# A helical minibinder on an Hsp90-activator-type domain, edit by edit

The target is the Activator of Hsp90 ATPase homologue 1/2-like C-terminal domain-containing protein from Candidatus Heimdallarchaeota archaeon LC_3, possibly just one domain of it. The binder is a minibinder of 73 residues. Everything here, structures and outcomes alike, was computed; no binding was measured, so whether any of these designs really binds is unknown.

Target sequence: MYEMIQEITIESNINNVYDALVEEEQLTQWWTHSVKTKPVIGSTSEFGFYGGQVVFKMTVIDLKKPKSVQWECVGGLPEWVDTKLSFTLKEHENRTVLRFKHLNWKSTENLFGMVNHSWALYLKSLKDFIETGTGAPNTT

Starting binder sequence: SKEETIARLARESVREVMRQKREAKKPLSREELVYRLMVLQWKRLKEHGLGLLPLPELHRAFAILFAEFQAAQ

Predicted structure:
């Protein structure tokens, strides 16, 4: 199994960062405009792209406020099914270090590289949203 | 132009995936068709020097792909 790992620093307190990861209205400002989610373990979140042509269905599997959020993909694209998104946060003074993983990939040959690069850009979008109020979510 | 190239590649990708759908021994799910479209288009983009696009352009490339897919149905 393969994983992507990235780390970024966000110039904001840990609670602000955690809220941006779990609140539906905030997710729409950095990741995608099409979000349906509840911060409830076992609930299924939906993240839509391209007018609903791709909808990732993601079960919430961890909510340890303010330090950890995880989803498991249960639908959308076959290569994504059974993969997990993991966000872990540590606060250092007025900064938050976010460690991101996208776990349980079966292959690196198809969409893995593109997705890895896209996550780098979406994590930049998250940082910009929290620090400036303006992200770059998918709007297609 | 870049957009004309992306659209041409998208039509080729759609044509190929529609052929795979017709020739499949068992029905391909919508998720499988969408997946095959994305994999094939991404491969073509890379082969044509479009393997590093800014995120808005990458999203538009896939939006174009799915518009071509809908038109072919």
């Amino acid at each position: 199994m393969y994983e992507m790992i990235q780390e970024i620093t966000i110039e904001s307190n840990i609670n602000n960062v955690y809220d941006a990861l779990v609140e539906e209205e905030q997710l729409t400002q950095w990741w995608t405009h099409s979000v349906k989610t509840k911060p409830v373990i076992g609930s299924t979140s939906e993240f839509g792209f391209y007018g609903g042509q791709v909808v990732f269905k993601m079960t919430v599997i961890d909510l340890k406020k303010p330090k950890s959020v995880q989803w498991e993909c249960v639908g959308g694209l076959p290569e994504w099914v059974d993969t997990k998104l993991s966000f872990t946060l540590k606060e250092h003074e007025n900064r938050t270090v976010l460690r991101f993983k996208h776990l349980n990939w079966k292959s690196t040959e198809n969409l893995f590289g593109m997705v890895n690069h896209s996550w780098a850009l979406y994590l930049k979008s998250l940082k910009d949203f929290i620090e400036t109020g303006t992200g770059a979510p998918n709007t297609t | 132009s870049k957009e004309e190239t992306i659209a041409r590649l998208a039509r080729e990708s759609v044509r190929e995936v529609m052929r795979q759908k017709r020739e499949a021994k068992k029905p391909l799910s919508r998720e499988e068709l969408v997946y095959r479209l994305m994999v094939l288009q991404w491969k073509r983009l890379k082969e044509h020097g479009l393997g590093l696009l800014p995120l808005p352009e990458l999203h538009r490339a896939f939006a174009i792909l799915f518009a071509e897919f809908q038109a072919a149905q």

In the starting model, the binder's second and third helices lay across the target, with a loop between them adding one more contact. Along helix 2, Arg30 hydrogen-bonded to the target's Gln53, and Glu31 sat by Gly76. Tyr35 rested against the target's Pro78, Glu79 and Leu111 and hydrogen-bonded to Glu79 and Asn110. Met38, Val39 and Trp42 continued the line, covering the target's Leu77, Asn110, Leu111 and Met114.

From the loop, the binder's Leu52 reached the target's His117. On helix 3, Leu55 lay against the target's Ser118, Leu121 and Tyr122, while Leu58 and Phe62 met Met114. His59 bonded to Tyr122 and Asn138, and Phe66 and Gln70 closed the far end near Tyr50 and Gln53. The patch is mostly greasy and aromatic, with polar groups around it.

Each variant below was compared with the parent sequence, meaning the best design up to that point. An edit was carried forward only if its variant was predicted to be better.

## 1. Glutamine in place of His59

This edit sat in the middle of helix 3, facing the target's Tyr122. In terms of binding the target, it presumably made the binder superior to the parent sequence, and it was carried forward.

His59 had rested against the target's Tyr50, Tyr122 and Asn138, with hydrogen bonds to the last two. Gln59 kept the bond to Tyr122 and its contact with Asn138, and added a bond to the backbone of Ala136. It gave up Tyr50. A likely reason is that glutamine's uncharged, polar amide suits this polar edge of the site.

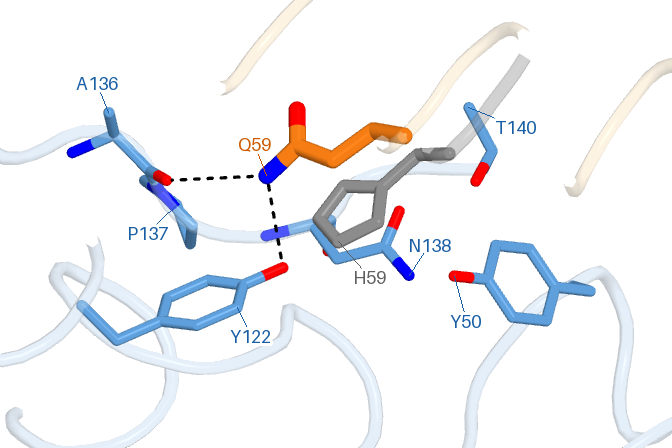
Close-up of glutamine in place of His59, with the old side chain in gray, the new one in orange and the target's Tyr50, Tyr122, Ala136, Pro137, Asn138 and Thr140 in blue. These views use one predicted model apiece and draw its polar contacts as dashes; the discussion ignores those that don't recur across predictions.

## 2. Lysine in place of Met38 and glutamate in place of Leu55

One edit fell on helix 2 and the other on helix 3. Engineered into the parent sequence together, they were predicted to loosen binding to the target, so neither was kept.

Met38 had covered the target's Leu77 and Leu111; Lys38 kept only Leu111 and bonded to Tyr50. Leu55 had rested against Leu121 and Tyr122; Glu55 stayed there, touched Ser118 too, and bonded to Ser118 and Tyr122. The new hydrogen bonds evidently did not compensate. Both edits put a charge where a greasy side chain had been, which probably cost more than it gave, though the pair cannot say which edit did the harm.

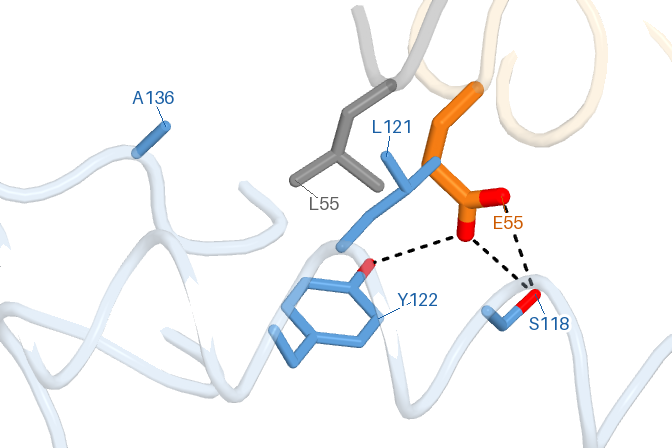
Close-up of glutamate in place of Leu55, with the target's Ser118, Leu121, Tyr122 and Ala136.

## 3. Tyrosine in place of Leu52 and alanine in place of Phe62

Here one edit was in the loop and the other on helix 3. As a change to the parent sequence, the pair was computed to be neutral for binding, and the parent stayed as it was.

Tyr52 held the same contact with the target's His117 that Leu52 had made. Ala62 still touched the target's Tyr50 but lost Met114, as expected of so small a side chain. Elsewhere, the backbone of the binder's Phe66 gained a bond to the target's Gln53, while Met38 let go of Leu111. These gains and losses may have offset each other, or one edit may have masked the other.

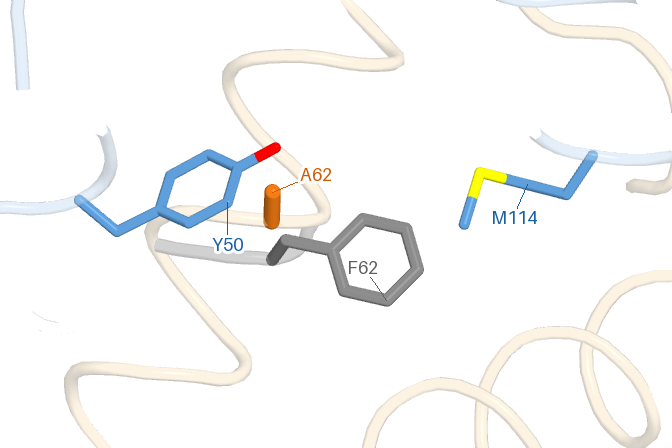
Close-up of alanine in place of Phe62, with the target's Tyr50 and Met114.

## 4. Alanine in place of Val39 and phenylalanine in place of Leu55

This variant trimmed a side chain on helix 2 and enlarged one on helix 3. With both edits introduced into the binder, binding to the target was expected to weaken by a large margin, and both were dropped.

Val39 had covered the target's Asn110 and Leu111; Ala39 only grazed Leu111. Phe55, on the other hand, touched Ser118 as well as the Leu121 and Tyr122 that Leu55 had reached. Around them, the binder's Tyr35 lost its bond to Glu79, Leu52 lost His117, and Gln59 lost its bond to the backbone of Ala136. One reading is that the bulkier ring disturbed its neighbors, but the two edits were not separated here.

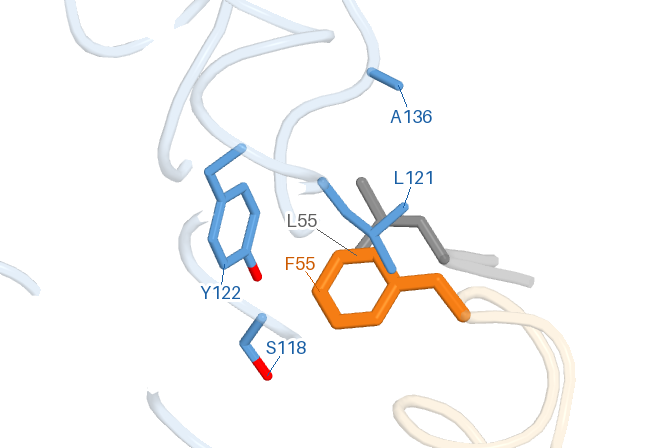
Close-up of phenylalanine in place of Leu55, with the target's Ser118, Leu121, Tyr122 and Ala136.

## 5. Methionine in place of Leu52

This was a single edit in the loop before helix 3. In terms of binding the target, it presumably made the binder on par with the parent sequence, which was retained.

Leu52 had one partner, the target's His117, and Met52 kept it. Swapping one greasy side chain for another of similar size changed little at that spot, which fits the flat result. Small contacts made by the binder's Glu31 and Met38 disappeared without visible consequence.

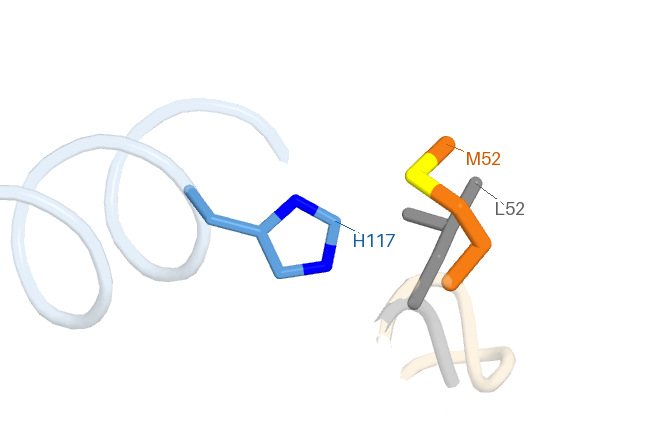
Close-up of methionine in place of Leu52, with the target's His117.

## 6. Phenylalanine in place of Trp42 and histidine in place of Gln59

The first edit was on helix 2; the second restored the starting residue on helix 3. Engineered into the parent sequence, the pair was predicted to loosen binding to the target, and it was set aside.

Phe42 still lay against the target's Met114, as Trp42 had. His59 bonded to Tyr50 and Tyr122 but lost the bond to the backbone of Ala136 and the contact with Asn138. That agrees with the first variant, where the opposite swap at position 59 was favorable. The smaller ring at 42 may also have contributed.

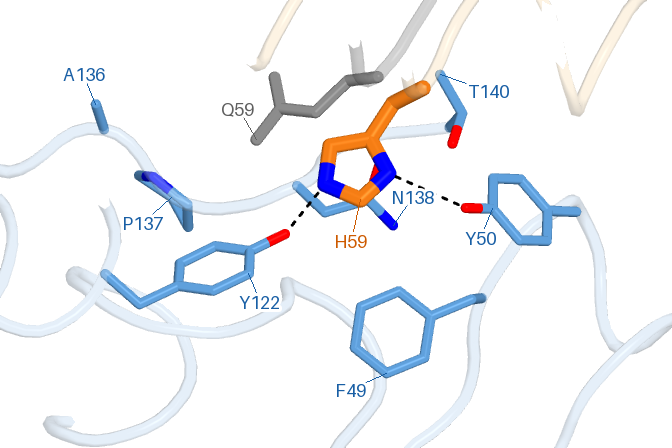
Close-up of histidine in place of Gln59, with the target's Phe49, Tyr50, Tyr122, Ala136, Pro137, Asn138 and Thr140.

## 7. Tyrosine in place of Phe62

This edit added a hydroxyl group to an aromatic ring on helix 3. It was computed to be neutral for binding, so the parent sequence stood.

Tyr62 rested against the target's Tyr50 and Met114, just as Phe62 had. The ring is what the two side chains share, and it probably accounts for the similar result. The hydroxyl formed no new hydrogen bond with the target in the model.

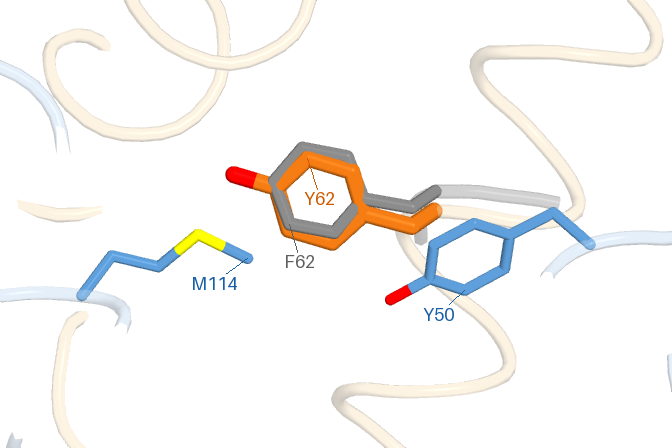
Close-up of tyrosine in place of Phe62, with the target's Tyr50 and Met114.

## 8. Tryptophan in place of Val34

This edit put a large aromatic side chain on helix 2. If introduced into the binder, it was expected to weaken binding to the target, and it was not kept.

Val34 had sat against the target's Leu77. Trp34 left that residue and lay instead against Tyr50, Gln53 and Val54, while the binder's Phe66 lost its own contact with Val54. More contact did not mean a better prediction: the large ring probably took up room that a small side chain had left to its neighbors.

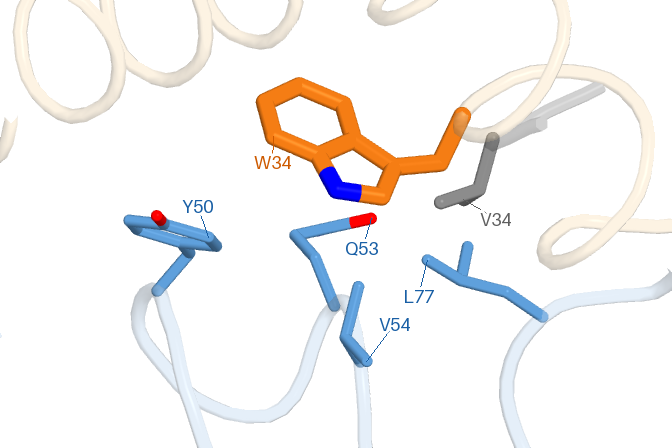
Close-up of tryptophan in place of Val34, with the target's Tyr50, Gln53, Val54 and Leu77.

## 9. Aspartate in place of Glu31 and valine in place of Leu52

One edit shortened an acid on helix 2, and the other shortened a greasy side chain in the loop. In terms of binding the target, the pair presumably left the binder on par with the parent sequence, which went on unchanged.

Asp31 moved from the target's Gly76 to Pro78, keeping its negative charge. Val52 made only slight contact with His117, where Leu52 had rested firmly. Both changes were modest in size and chemistry, in keeping with the even result.

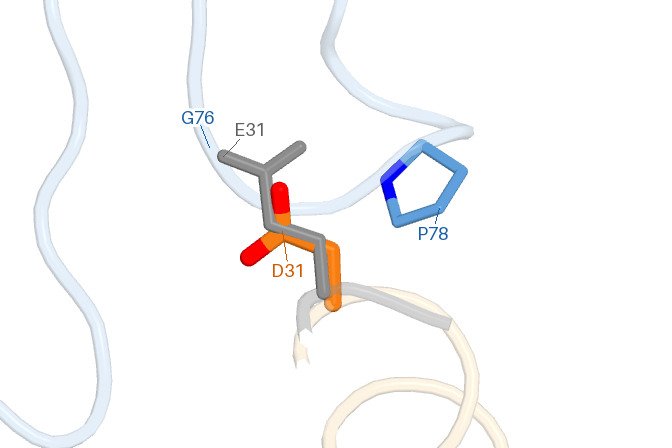
Close-up of aspartate in place of Glu31, with the target's Gly76 and Pro78.

## 10. Lysine in place of Arg30 and tryptophan in place of Leu58

These edits fell on helix 2 and helix 3. Engineered into the parent sequence, the pair was predicted to tighten binding to the target, and both were carried forward.

Arg30 had hydrogen-bonded to the target's Gln53; Lys30 only rested against it. Leu58 had brushed Ser118 and Leu121, whereas Trp58 covered Met114, His117, Ser118 and Leu121. The broad aromatic side chain is the likelier source of the gain, since the lysine made fewer contacts than the arginine, but the edits were never tested apart.

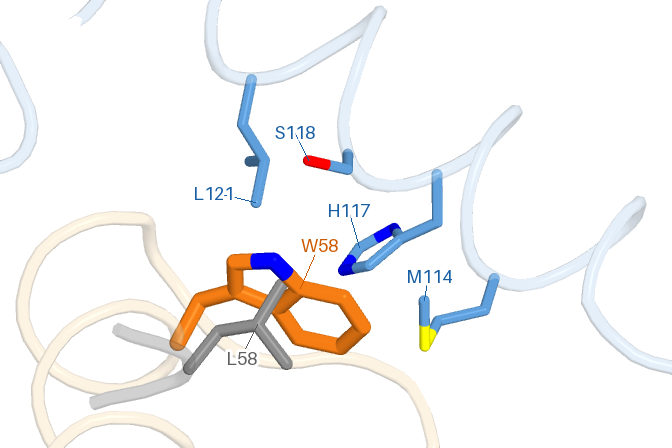
Close-up of tryptophan in place of Leu58, with the target's Met114, His117, Ser118 and Leu121.

## 11. Arginine in place of Gln70

This edit brought a positive charge to the end of helix 3. It was computed to be neutral for binding, and the parent sequence was retained.

Gln70 had only brushed the target's Gln53. Arg70 touched Gln53 and Tyr50 just as lightly. With so little contact before or after, the position had little influence to lose or gain.

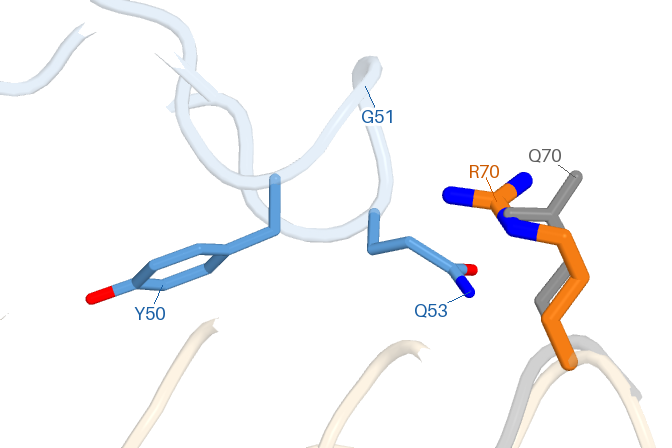
Close-up of arginine in place of Gln70, with the target's Tyr50, Gly51 and Gln53.

## 12. Alanine in place of Val39 and tyrosine in place of Phe62

Both edits had appeared before, though not together. With the two introduced into the binder, binding to the target was expected to weaken, and neither was kept.

Ala39 made only slight contact with the target's Leu111, which Val39 had covered. Tyr62 again kept Tyr50 and Met114. The binder's Tyr35 also lost its bond to Glu79. Tyrosine at 62 had looked harmless alone in an earlier parent, which casts some suspicion on the lost bulk at 39, but this pair does not settle it.

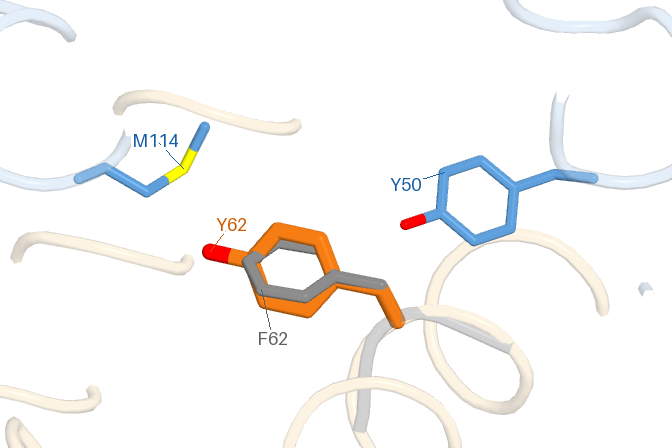
Close-up of tyrosine in place of Phe62, with the target's Tyr50 and Met114.

## 13. Serine in place of Tyr35

This edit replaced a large aromatic side chain on helix 2 with a small polar one. In terms of binding the target, it presumably made the binder superior to the parent sequence, and it was carried forward.

Tyr35 had rested against the target's Pro78, Glu79 and Leu111, with bonds to Glu79 and Asn110. Ser35 merely grazed that area and made no hydrogen bond. Nearby, the binder's Glu31 gained Pro78, Val39 gained Asn110 and Trp42 gained His117, while Leu52 lost His117. These small shifts do not clearly explain the improvement.

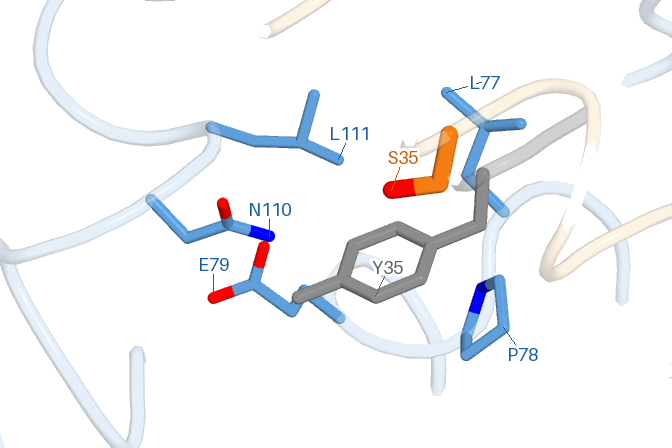
Close-up of serine in place of Tyr35, with the target's Leu77, Pro78, Glu79, Asn110 and Leu111.

## 14. Methionine in place of Lys30

This edit removed a positive charge near the start of helix 2. Engineered into the parent sequence, it was predicted to preserve binding to the target, and the parent was left alone.

Lys30 had only skimmed the target's Gly52 and Gln53, and Met30 held no lasting contact at all. The charge therefore seems to have mattered little here.

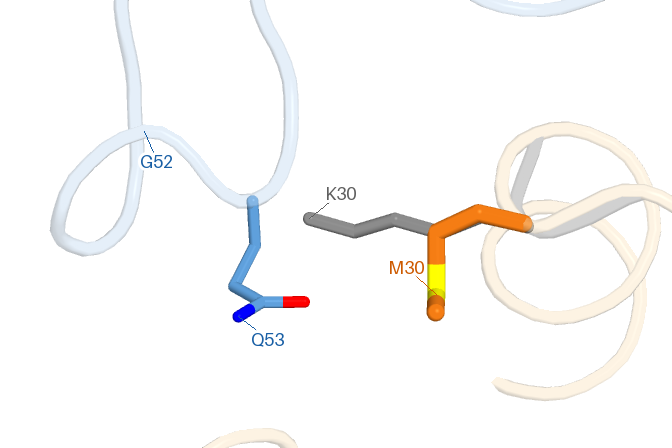
Close-up of methionine in place of Lys30, with the target's Gly52 and Gln53.

## 15. Alanine in place of Val39

This time the edit on helix 2 came by itself. It was computed to be neutral for binding, so valine stayed.

Val39 had lain against the target's Asn110 and Leu111, and Ala39 touched both only faintly. The lost contact carried no predicted penalty. Alanine at 39 is thus tolerable in this parent, which already had Ser35, and the earlier losses must have depended on the accompanying edits, the older parents or both.

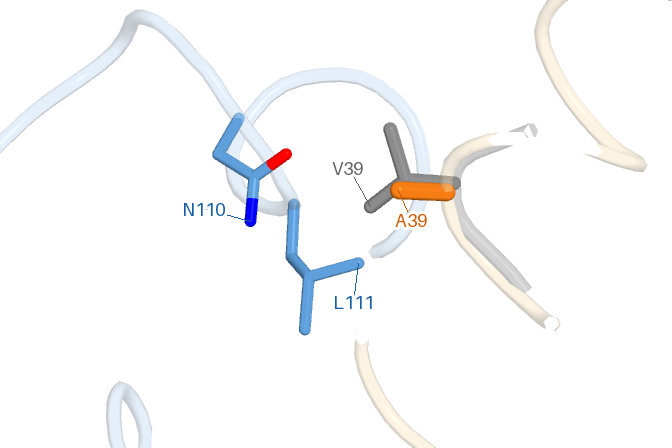
Close-up of alanine in place of Val39, with the target's Asn110 and Leu111.

## 16. Asparagine in place of Lys30

This edit put a shorter, uncharged polar side chain near the start of helix 2. If introduced into the binder, it was expected to leave binding to the target about the same, and it was not adopted.

Like methionine before it, Asn30 kept no steady contact with the target, where Lys30 had only skimmed Gly52 and Gln53. Greasy or polar, the replacement made no predicted difference.

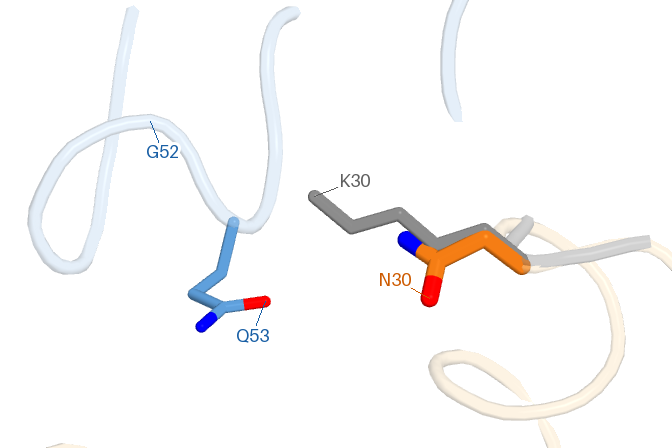
Close-up of asparagine in place of Lys30, with the target's Gly52 and Gln53.

## The best design

The best design was the one from variant 13. It carried Lys30, Ser35, Trp58 and Gln59, and was predicted to be far better than the starting binder.

Final binder sequence: SKEETIARLARESVREVMRQKREAKKPLSKEELVSRLMVLQWKRLKEHGLGLLPLPEWQRAFAILFAEFQAAQ

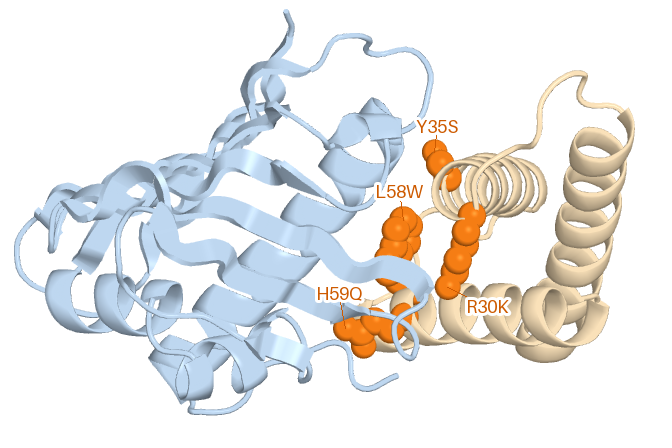
The whole final complex, with the target in pale blue, the binder in pale orange and the side chains that differ from the start as orange spheres.

## What this target wants from a binder

The predictions favor a greasy, partly aromatic face on helices 2 and 3, laid over the target's Leu111, Met114, Leu121 and Tyr122. Position 58 appears to want a broad aromatic side chain: tryptophan there spans Met114 to Leu121, although it arrived together with Lys30. Position 59 wants glutamine, which reaches Tyr122 and the backbone of Ala136 and Pro137. Histidine there did worse, both in the start and when restored alongside another edit.

Position 55 is best left as leucine; glutamate and phenylalanine both appeared in losing pairs, though neither was tested alone. Position 34 favors a small greasy side chain, since tryptophan by itself was unfavorable. Methionine at 38 and tryptophan at 42 are sensible to keep, but their replacements were tried only in pairs. Position 62 accepted tyrosine alone, and even alanine in a neutral pair. Valine at 39 is the cautious choice, with alanine acceptable on its own in the final design.

At position 35, small and polar beat large and aromatic, for reasons the contacts leave open. Positions 30, 52 and 70 tolerated most of what was tried, so they offer room for other needs. The main things to avoid are charges in the greasy center and bulk where a small side chain already fits. Counting contacts is also a poor guide: Trp34 gained them and lost ground, while Ser35 gave them up and came out ahead.